User: What chemical problem does this site pose? The target is a restriction endonuclease type IV Mrr domain-containing protein from the Bacteroidota/Chlorobiota group, possibly just one domain of it.

Target sequence: MGRFNRNRITDFLNRSDNAQTADTKGEIFEDLVIYLFTRCQGVRLIERNILDDTGAREYDVALGNNRVLSPFDYLDPIIICECKNEAHAIGSDNVRDFHQKLRTSGANIGIIISSNGVSGQARGNNRQATTAIIDALTMDKIKIIVITRAEILALRTTDDLSNLIWEKYSKLILKRATG

Starting 69-residue minibinder: SDEGLSPGQRARKRRLEREAKKAAREFLKANKRASAKYLGKNATAAGNRMFRKIMLPYVQKIERAIAKI

Here is the predicted structure of the unmutated complex.
């Protein structure tokens, strides 16, 4: 079981919050995400800032997942992450854009890491983000997990991260089944 | 919901939904048992891994059931 350095987590978040440009903010937030996941046995960075053939941004982070060694044997061998450093909660358009990227790449699961979270339980169009997640699972069998800043700040060990991902995954599947 | 479905299609959908809900109930029962056995007040990393290992087939059964709908 690995332990996270909580001062590093808060340092990443502070540096990202205070960065001069949106690109630098995003890069520092991606560094945090890479730190968290690569502390897990069997998880390695494959590539970041991935571009498609036109030079447009395709993904933020792709992680290699050795499903024999890692706590993530129920996830894909390549874990696609989208890192959102925006001030607003994740909305339905963020989810639907990510859903399309996952479908195009042939991925079965993806993780959005947000500096704020999913607005689905807050109010208004926030239900639309939650609906978009269920739609991806219903229409294309694509699982989308969202991890929030508050959840990142609560992490102490790699086992905490493993449990968090498991809870998100299992609750998504259960919610779809019970309606 | 059921709009745009034939009577036969609606019956099939409801049956598949019942199967998914049955799998969900099996998951919840297994979750209670496995939590009590492996997660106690002071769950270890090894206990958490065993818990997830035990529970994964139950989640996968739900996943297969909803895939048919």

Model: The binder must cover a largely hydrophobic helical surface, including the target's Trp166, Tyr169, Ile173 and Leu174, while accommodating charges at either end: Asp159 and Asp160 at one, Lys141 and Lys143 at the other. Its second helix makes most of the contact. All structures and outcomes here are computed, and none is confirmed by experiment.

User: What happens with Phe27Ile and Glu63Gln in the binder?

Model: Phe27, on the first helix, rests against the target's Leu174. Glu63, on the second, forms a salt bridge with the target's Lys143, hydrogen-bonds to Tyr169 and touches Ile173. This mutant is expected to be a much weaker binder, with no reliable placement. Losing either the ring or the charge could be responsible.

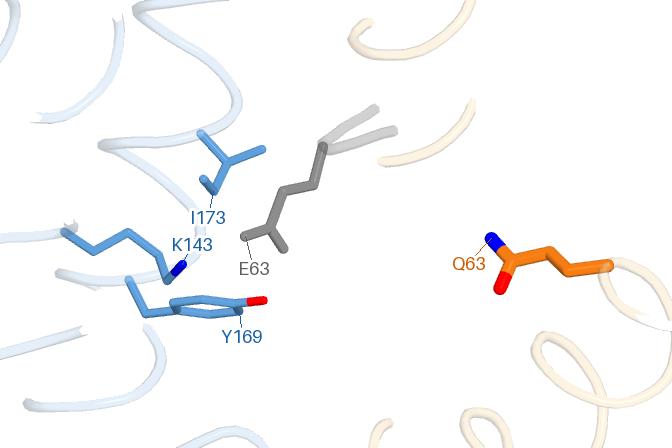
Glu63Gln overlaid on the earlier pose near Lys143, Tyr169 and Ile173, with the old side chain gray, the new one orange and target residues blue. These views use one predicted model apiece and draw its polar contacts as dashes; the text counts only contacts that most of the models share.

User: And Asn48Arg with Glu63Met?

Model: The binder's Asn48, on the second helix, hydrogen-bonds to the target's Asp159, while Glu63 engages Lys143 and Tyr169. The pair is computed to be highly unfavorable, leaving the pose uncertain. Methionine cannot replace the carboxylate's polar bonds, though the two changes are not separated.

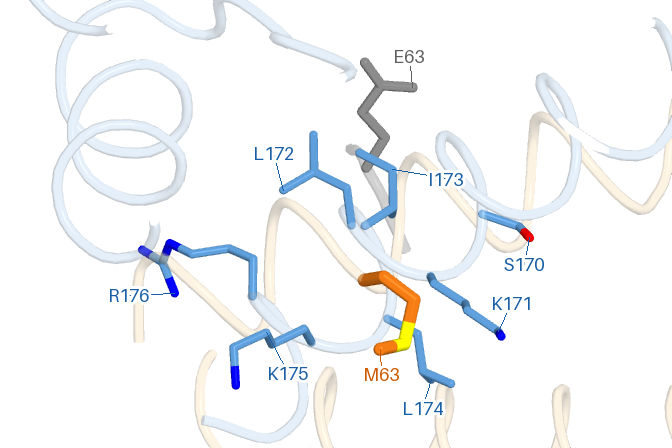
Glu63Met overlaid on the earlier pose, with target residues Ser170 to Arg176.

User: What about Leu56Phe?

Model: Leu56, on the binder's second helix, nestles against the target's Tyr74 and Trp166. The mutant comes out behind in the prediction, without a dependable pose. A rigid ring may fit poorly beside those aromatics.

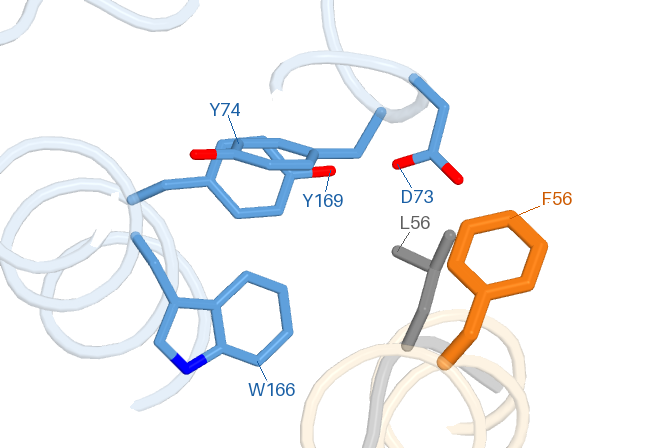
Leu56Phe with the target's Asp73, Tyr74, Trp166 and Tyr169.

User: How does Ala67Phe fare?

Model: Ala67, near the binder's C-terminus, touches the target's Lys141. The modelled interface improves, making this the running best. Phenylalanine keeps that contact and reaches Leu137, plausibly covering more hydrophobic surface. The binder's Val59 also picks up the target's Ser170.

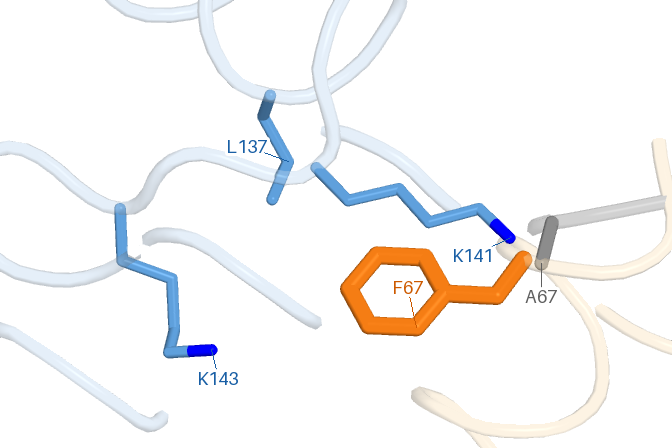
Ala67Phe with the target's Leu137, Lys141 and Lys143.

User: What if Ile62Leu and Glu63Phe are added?

Model: Both binder residues lie against the target's Ile173, and Glu63 also bonds to Lys143 and Tyr169. The mutant falls far behind in the prediction and has no trustworthy placement. The lost carboxylate is again a suspect, but leucine's different branching could contribute.

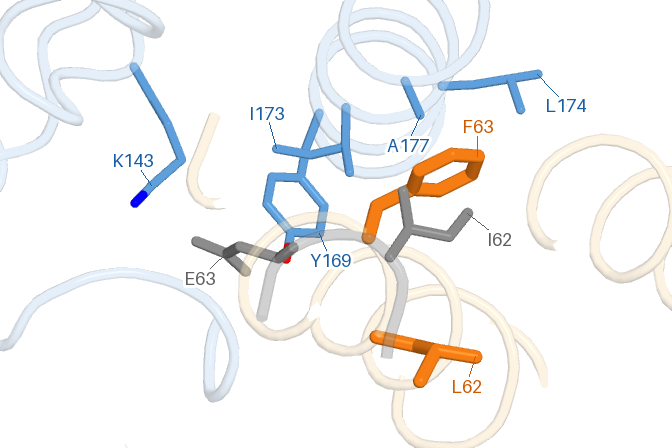
Ile62Leu and Glu63Phe overlaid on the earlier pose near the target's Lys143, Tyr169, Ile173, Leu174 and Ala177.

User: And Asn48Thr with Ile62Met?

Model: In the running best, Asn48 hydrogen-bonds to the target's Asp159 and touches Asn163, while Ile62 meets Ile173. This mutant is expected to be a much stronger binder, and both changes carry forward. Thr48 only grazes Asn163, whereas Met62 spreads across Ile173, Leu174 and Ala177. The binder's Lys21 also contacts the target's Thr178. Methionine's flexible reach is a plausible explanation, although neither change is isolated.

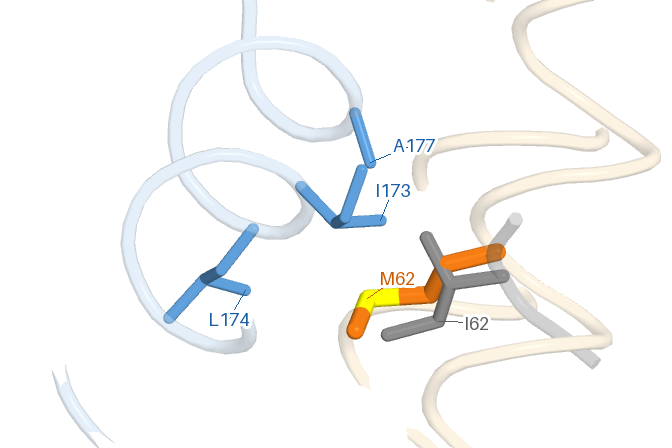
Ile62Met with the target's Ile173, Leu174 and Ala177.

User: What does Phe27Trp do?

Model: The binder's Phe27 sits against the target's Leu174. With tryptophan, the modelled interface deteriorates sharply and the pose becomes unreliable. Since isoleucine also appears in a mutant that trails badly, this spot may require phenylalanine's particular size and shape.

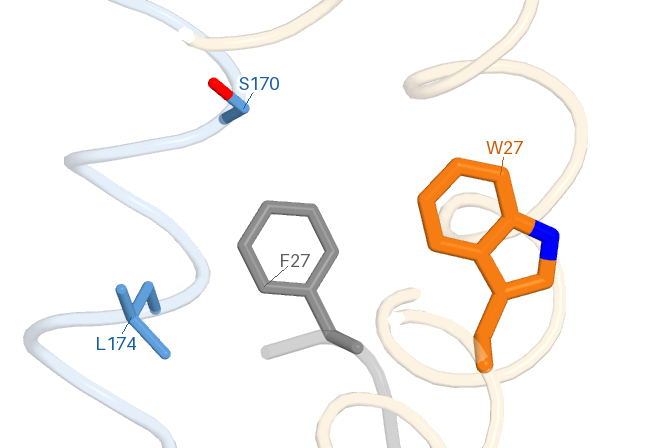
Phe27Trp overlaid on the earlier pose beside the target's Ser170 and Leu174.

User: How about Pro7Asp with Thr48Arg?

Model: Pro7, on the binder's first helix, has no lasting target contact, and Thr48 just brushes Asn163. The combination is computed to be favorable and becomes the running best. Asp7 stays clear of the target, but Arg48 forms salt bridges with Asp159 and Asp160, suggesting that charge pairing drives the gain. Around the target's Asp159, the binder's Arg52 takes over a salt bridge from Arg49, and Ala45 makes contact. The earlier Asn48Arg setback now points more toward its companion, Glu63Met.

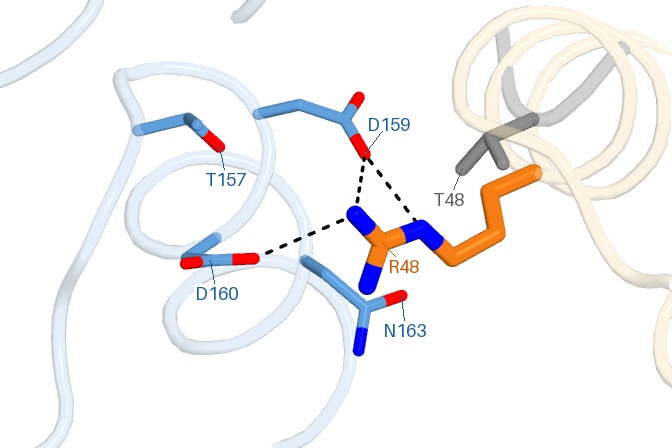
Thr48Arg with the target's Thr157, Asp159, Asp160 and Asn163.

User: And Arg49Ile?

Model: Arg49, on the binder's second helix, touches the target's Met1. The prediction puts this mutant behind. Isoleucine finds no steady partner, and the binder's Ala45 and Arg52 lose touch with Asp159 and Ser162, respectively. Arginine's length or charge may help seat this region.

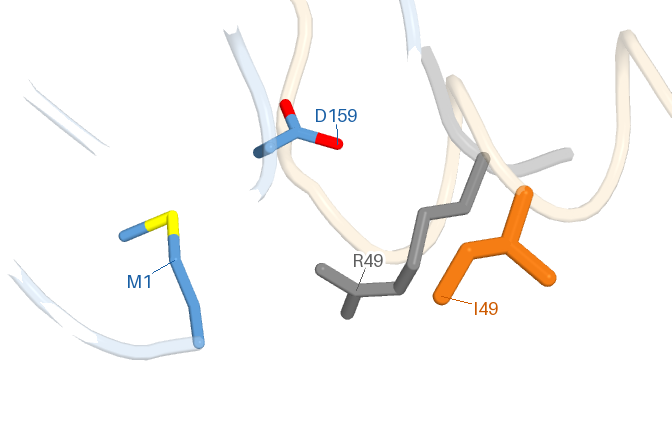
Arg49Ile with the target's Met1 and Asp159.

User: What follows from Arg52Leu with Val59Gln?

Model: The binder's Arg52 pairs with Asp159, hydrogen-bonds to Asn163 and lies against Ser162 and Trp166. Val59 sits among the target's Trp166, Tyr169, Ser170 and Ile173. A much weaker binder is expected. The pose shifts, with Leu52 keeping only Trp166 and Gln59 only Trp166 and Tyr169. Arg48 and Ala45 also lose Asp159, and Met62 loses Ala177. Removing a charge and putting an amide in hydrophobic surroundings could both hurt.

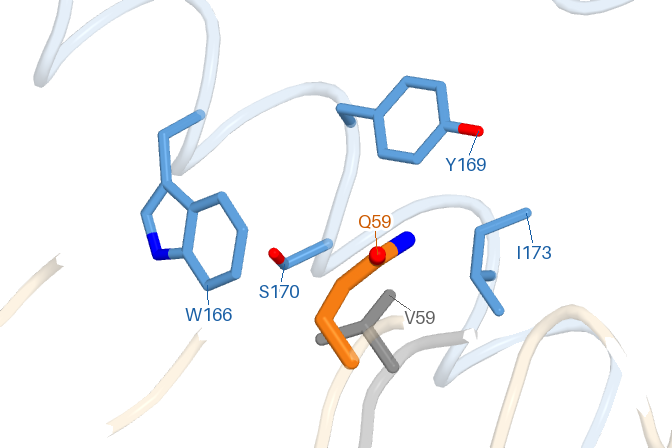
Val59Gln with the target's Trp166, Tyr169, Ser170 and Ile173.

User: And Val59Leu with Glu63Lys?

Model: Val59 occupies the middle of the target's hydrophobic face, and Glu63 binds Lys143 and Tyr169 in the model. These changes are computed to be strongly unfavorable, with no clear pose. Lysine could repel the target's Lys143, and leucine could crowd valine's niche.

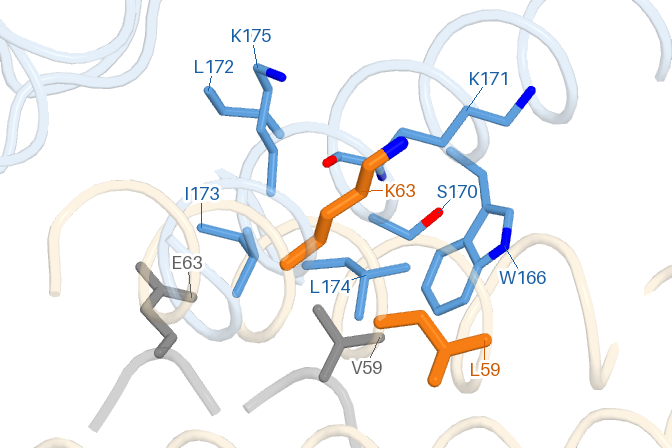
Glu63Lys and Val59Leu overlaid on the earlier pose, with the target's Trp166 and Ser170 to Lys175.

User: What about Arg52Lys with Glu63Leu?

Model: These binder positions hold salt bridges to the target's Asp159 and Lys143, plus hydrogen bonds to Asn163 and Tyr169. The modelled interface deteriorates greatly, and the binder's position is uncertain. Lysine keeps the charge but lacks arginine's broad hydrogen-bonding group, while leucine offers no polar bonds. Either could matter.

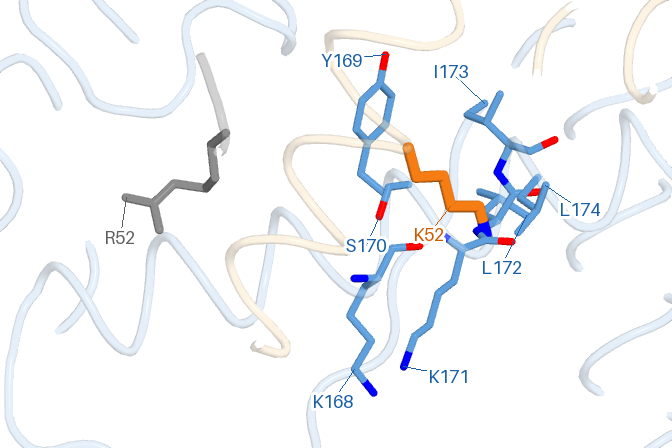
Arg52Lys overlaid on the earlier pose, with target residues Lys168 to Leu174.

User: What happens on reverting with Asp7Pro and Phe67Ala?

Model: The binder's Asp7 has no regular partner, and Phe67 touches the target's Leu137 and Lys141. The mutant comes out about level in the prediction, so the running best stays. Pro7 makes no steady contact, and Ala67 retains only Lys141. Phenylalanine's earlier benefit may matter less with Met62 and Arg48 present, unless the two reversions offset each other.

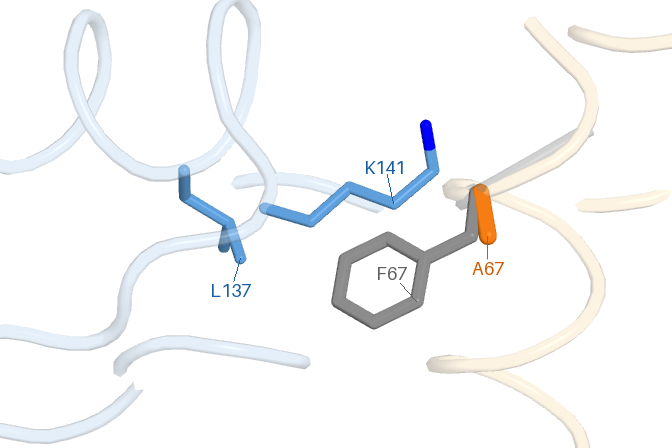
Phe67Ala with the target's Leu137 and Lys141.

User: And Arg49Lys with Arg52Tyr?

Model: Arg49 touches the target's Met1, while Arg52 spans Asp159, Ser162, Asn163 and Trp166. This mutant is expected to be a far weaker binder. Lys49 has no stable contact, and Tyr52 keeps Asn163 and Trp166 but cannot form the salt bridge. Arg48 loses Asp160, and Ala45 loses Asp159. New contacts from the binder's Phe27 to Ser170 and Phe51 to Trp166 apparently cannot offset the looser hold on the acidic patch.

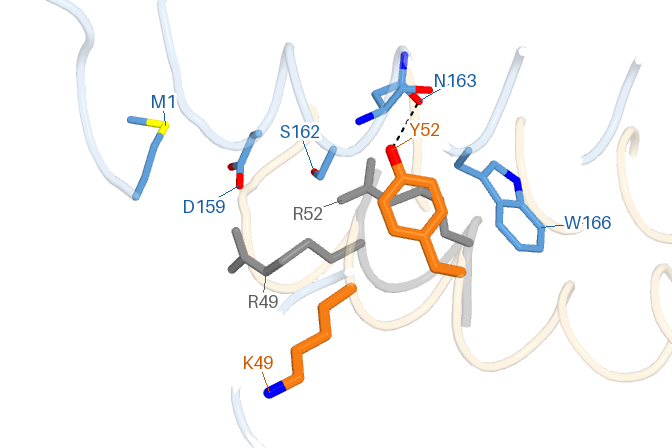
Arg52Tyr and Arg49Lys with the target's Met1, Asp159, Ser162, Asn163 and Trp166.

User: What does Arg48Glu do?

Model: The binder's Arg48 pairs with the target's Asp159 and Asp160. Glutamate comes out far behind in the prediction. It hydrogen-bonds to Asn163 instead, and both Arg52 and Ala45 lose Asp159. Repulsion between carboxylates is the likely cause.

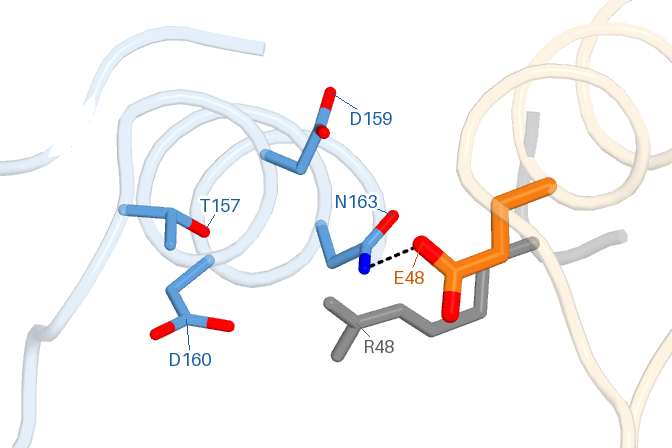
Arg48Glu with the target's Thr157, Asp159, Asp160 and Asn163.

User: Which design is best overall, and what does this target want?

Model: The best carries Pro7Asp, Asn48Arg, Ile62Met and Ala67Phe. It has a confidently modelled interface and is expected to be a much stronger binder than the start.

Final sequence: SDEGLSDGQRARKRRLEREAKKAAREFLKANKRASAKYLGKNATAAGRRMFRKIMLPYVQKMERAIFKI

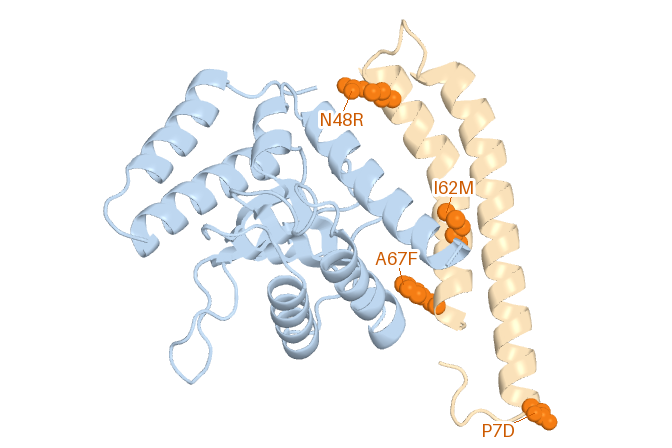
The final complex, with the target pale blue, the binder pale orange and side chains that differ from the start as orange spheres.

The predictions favor a hydrophobic center with matched charges at both ends. Binder arginines at 48 and 52 suit the target's Asp159 and Asp160 patch, supported by Arg49. Along the target's Trp166 to Ala177 face, they favor Leu56, compact Val59 and flexible Met62, with Phe27 against Leu174. Phe67 offers a benefit that may depend on context, and position 7 shows no clear preference.

They also favor keeping Glu63 opposite the target's Lys143 and Tyr169: every mutant replacing it trails badly, though each carries a second change. The predictions argue against an acid at 48, larger rings at 27 or 56, isoleucine at 49 and, less conclusively, replacing Arg52 or Val59.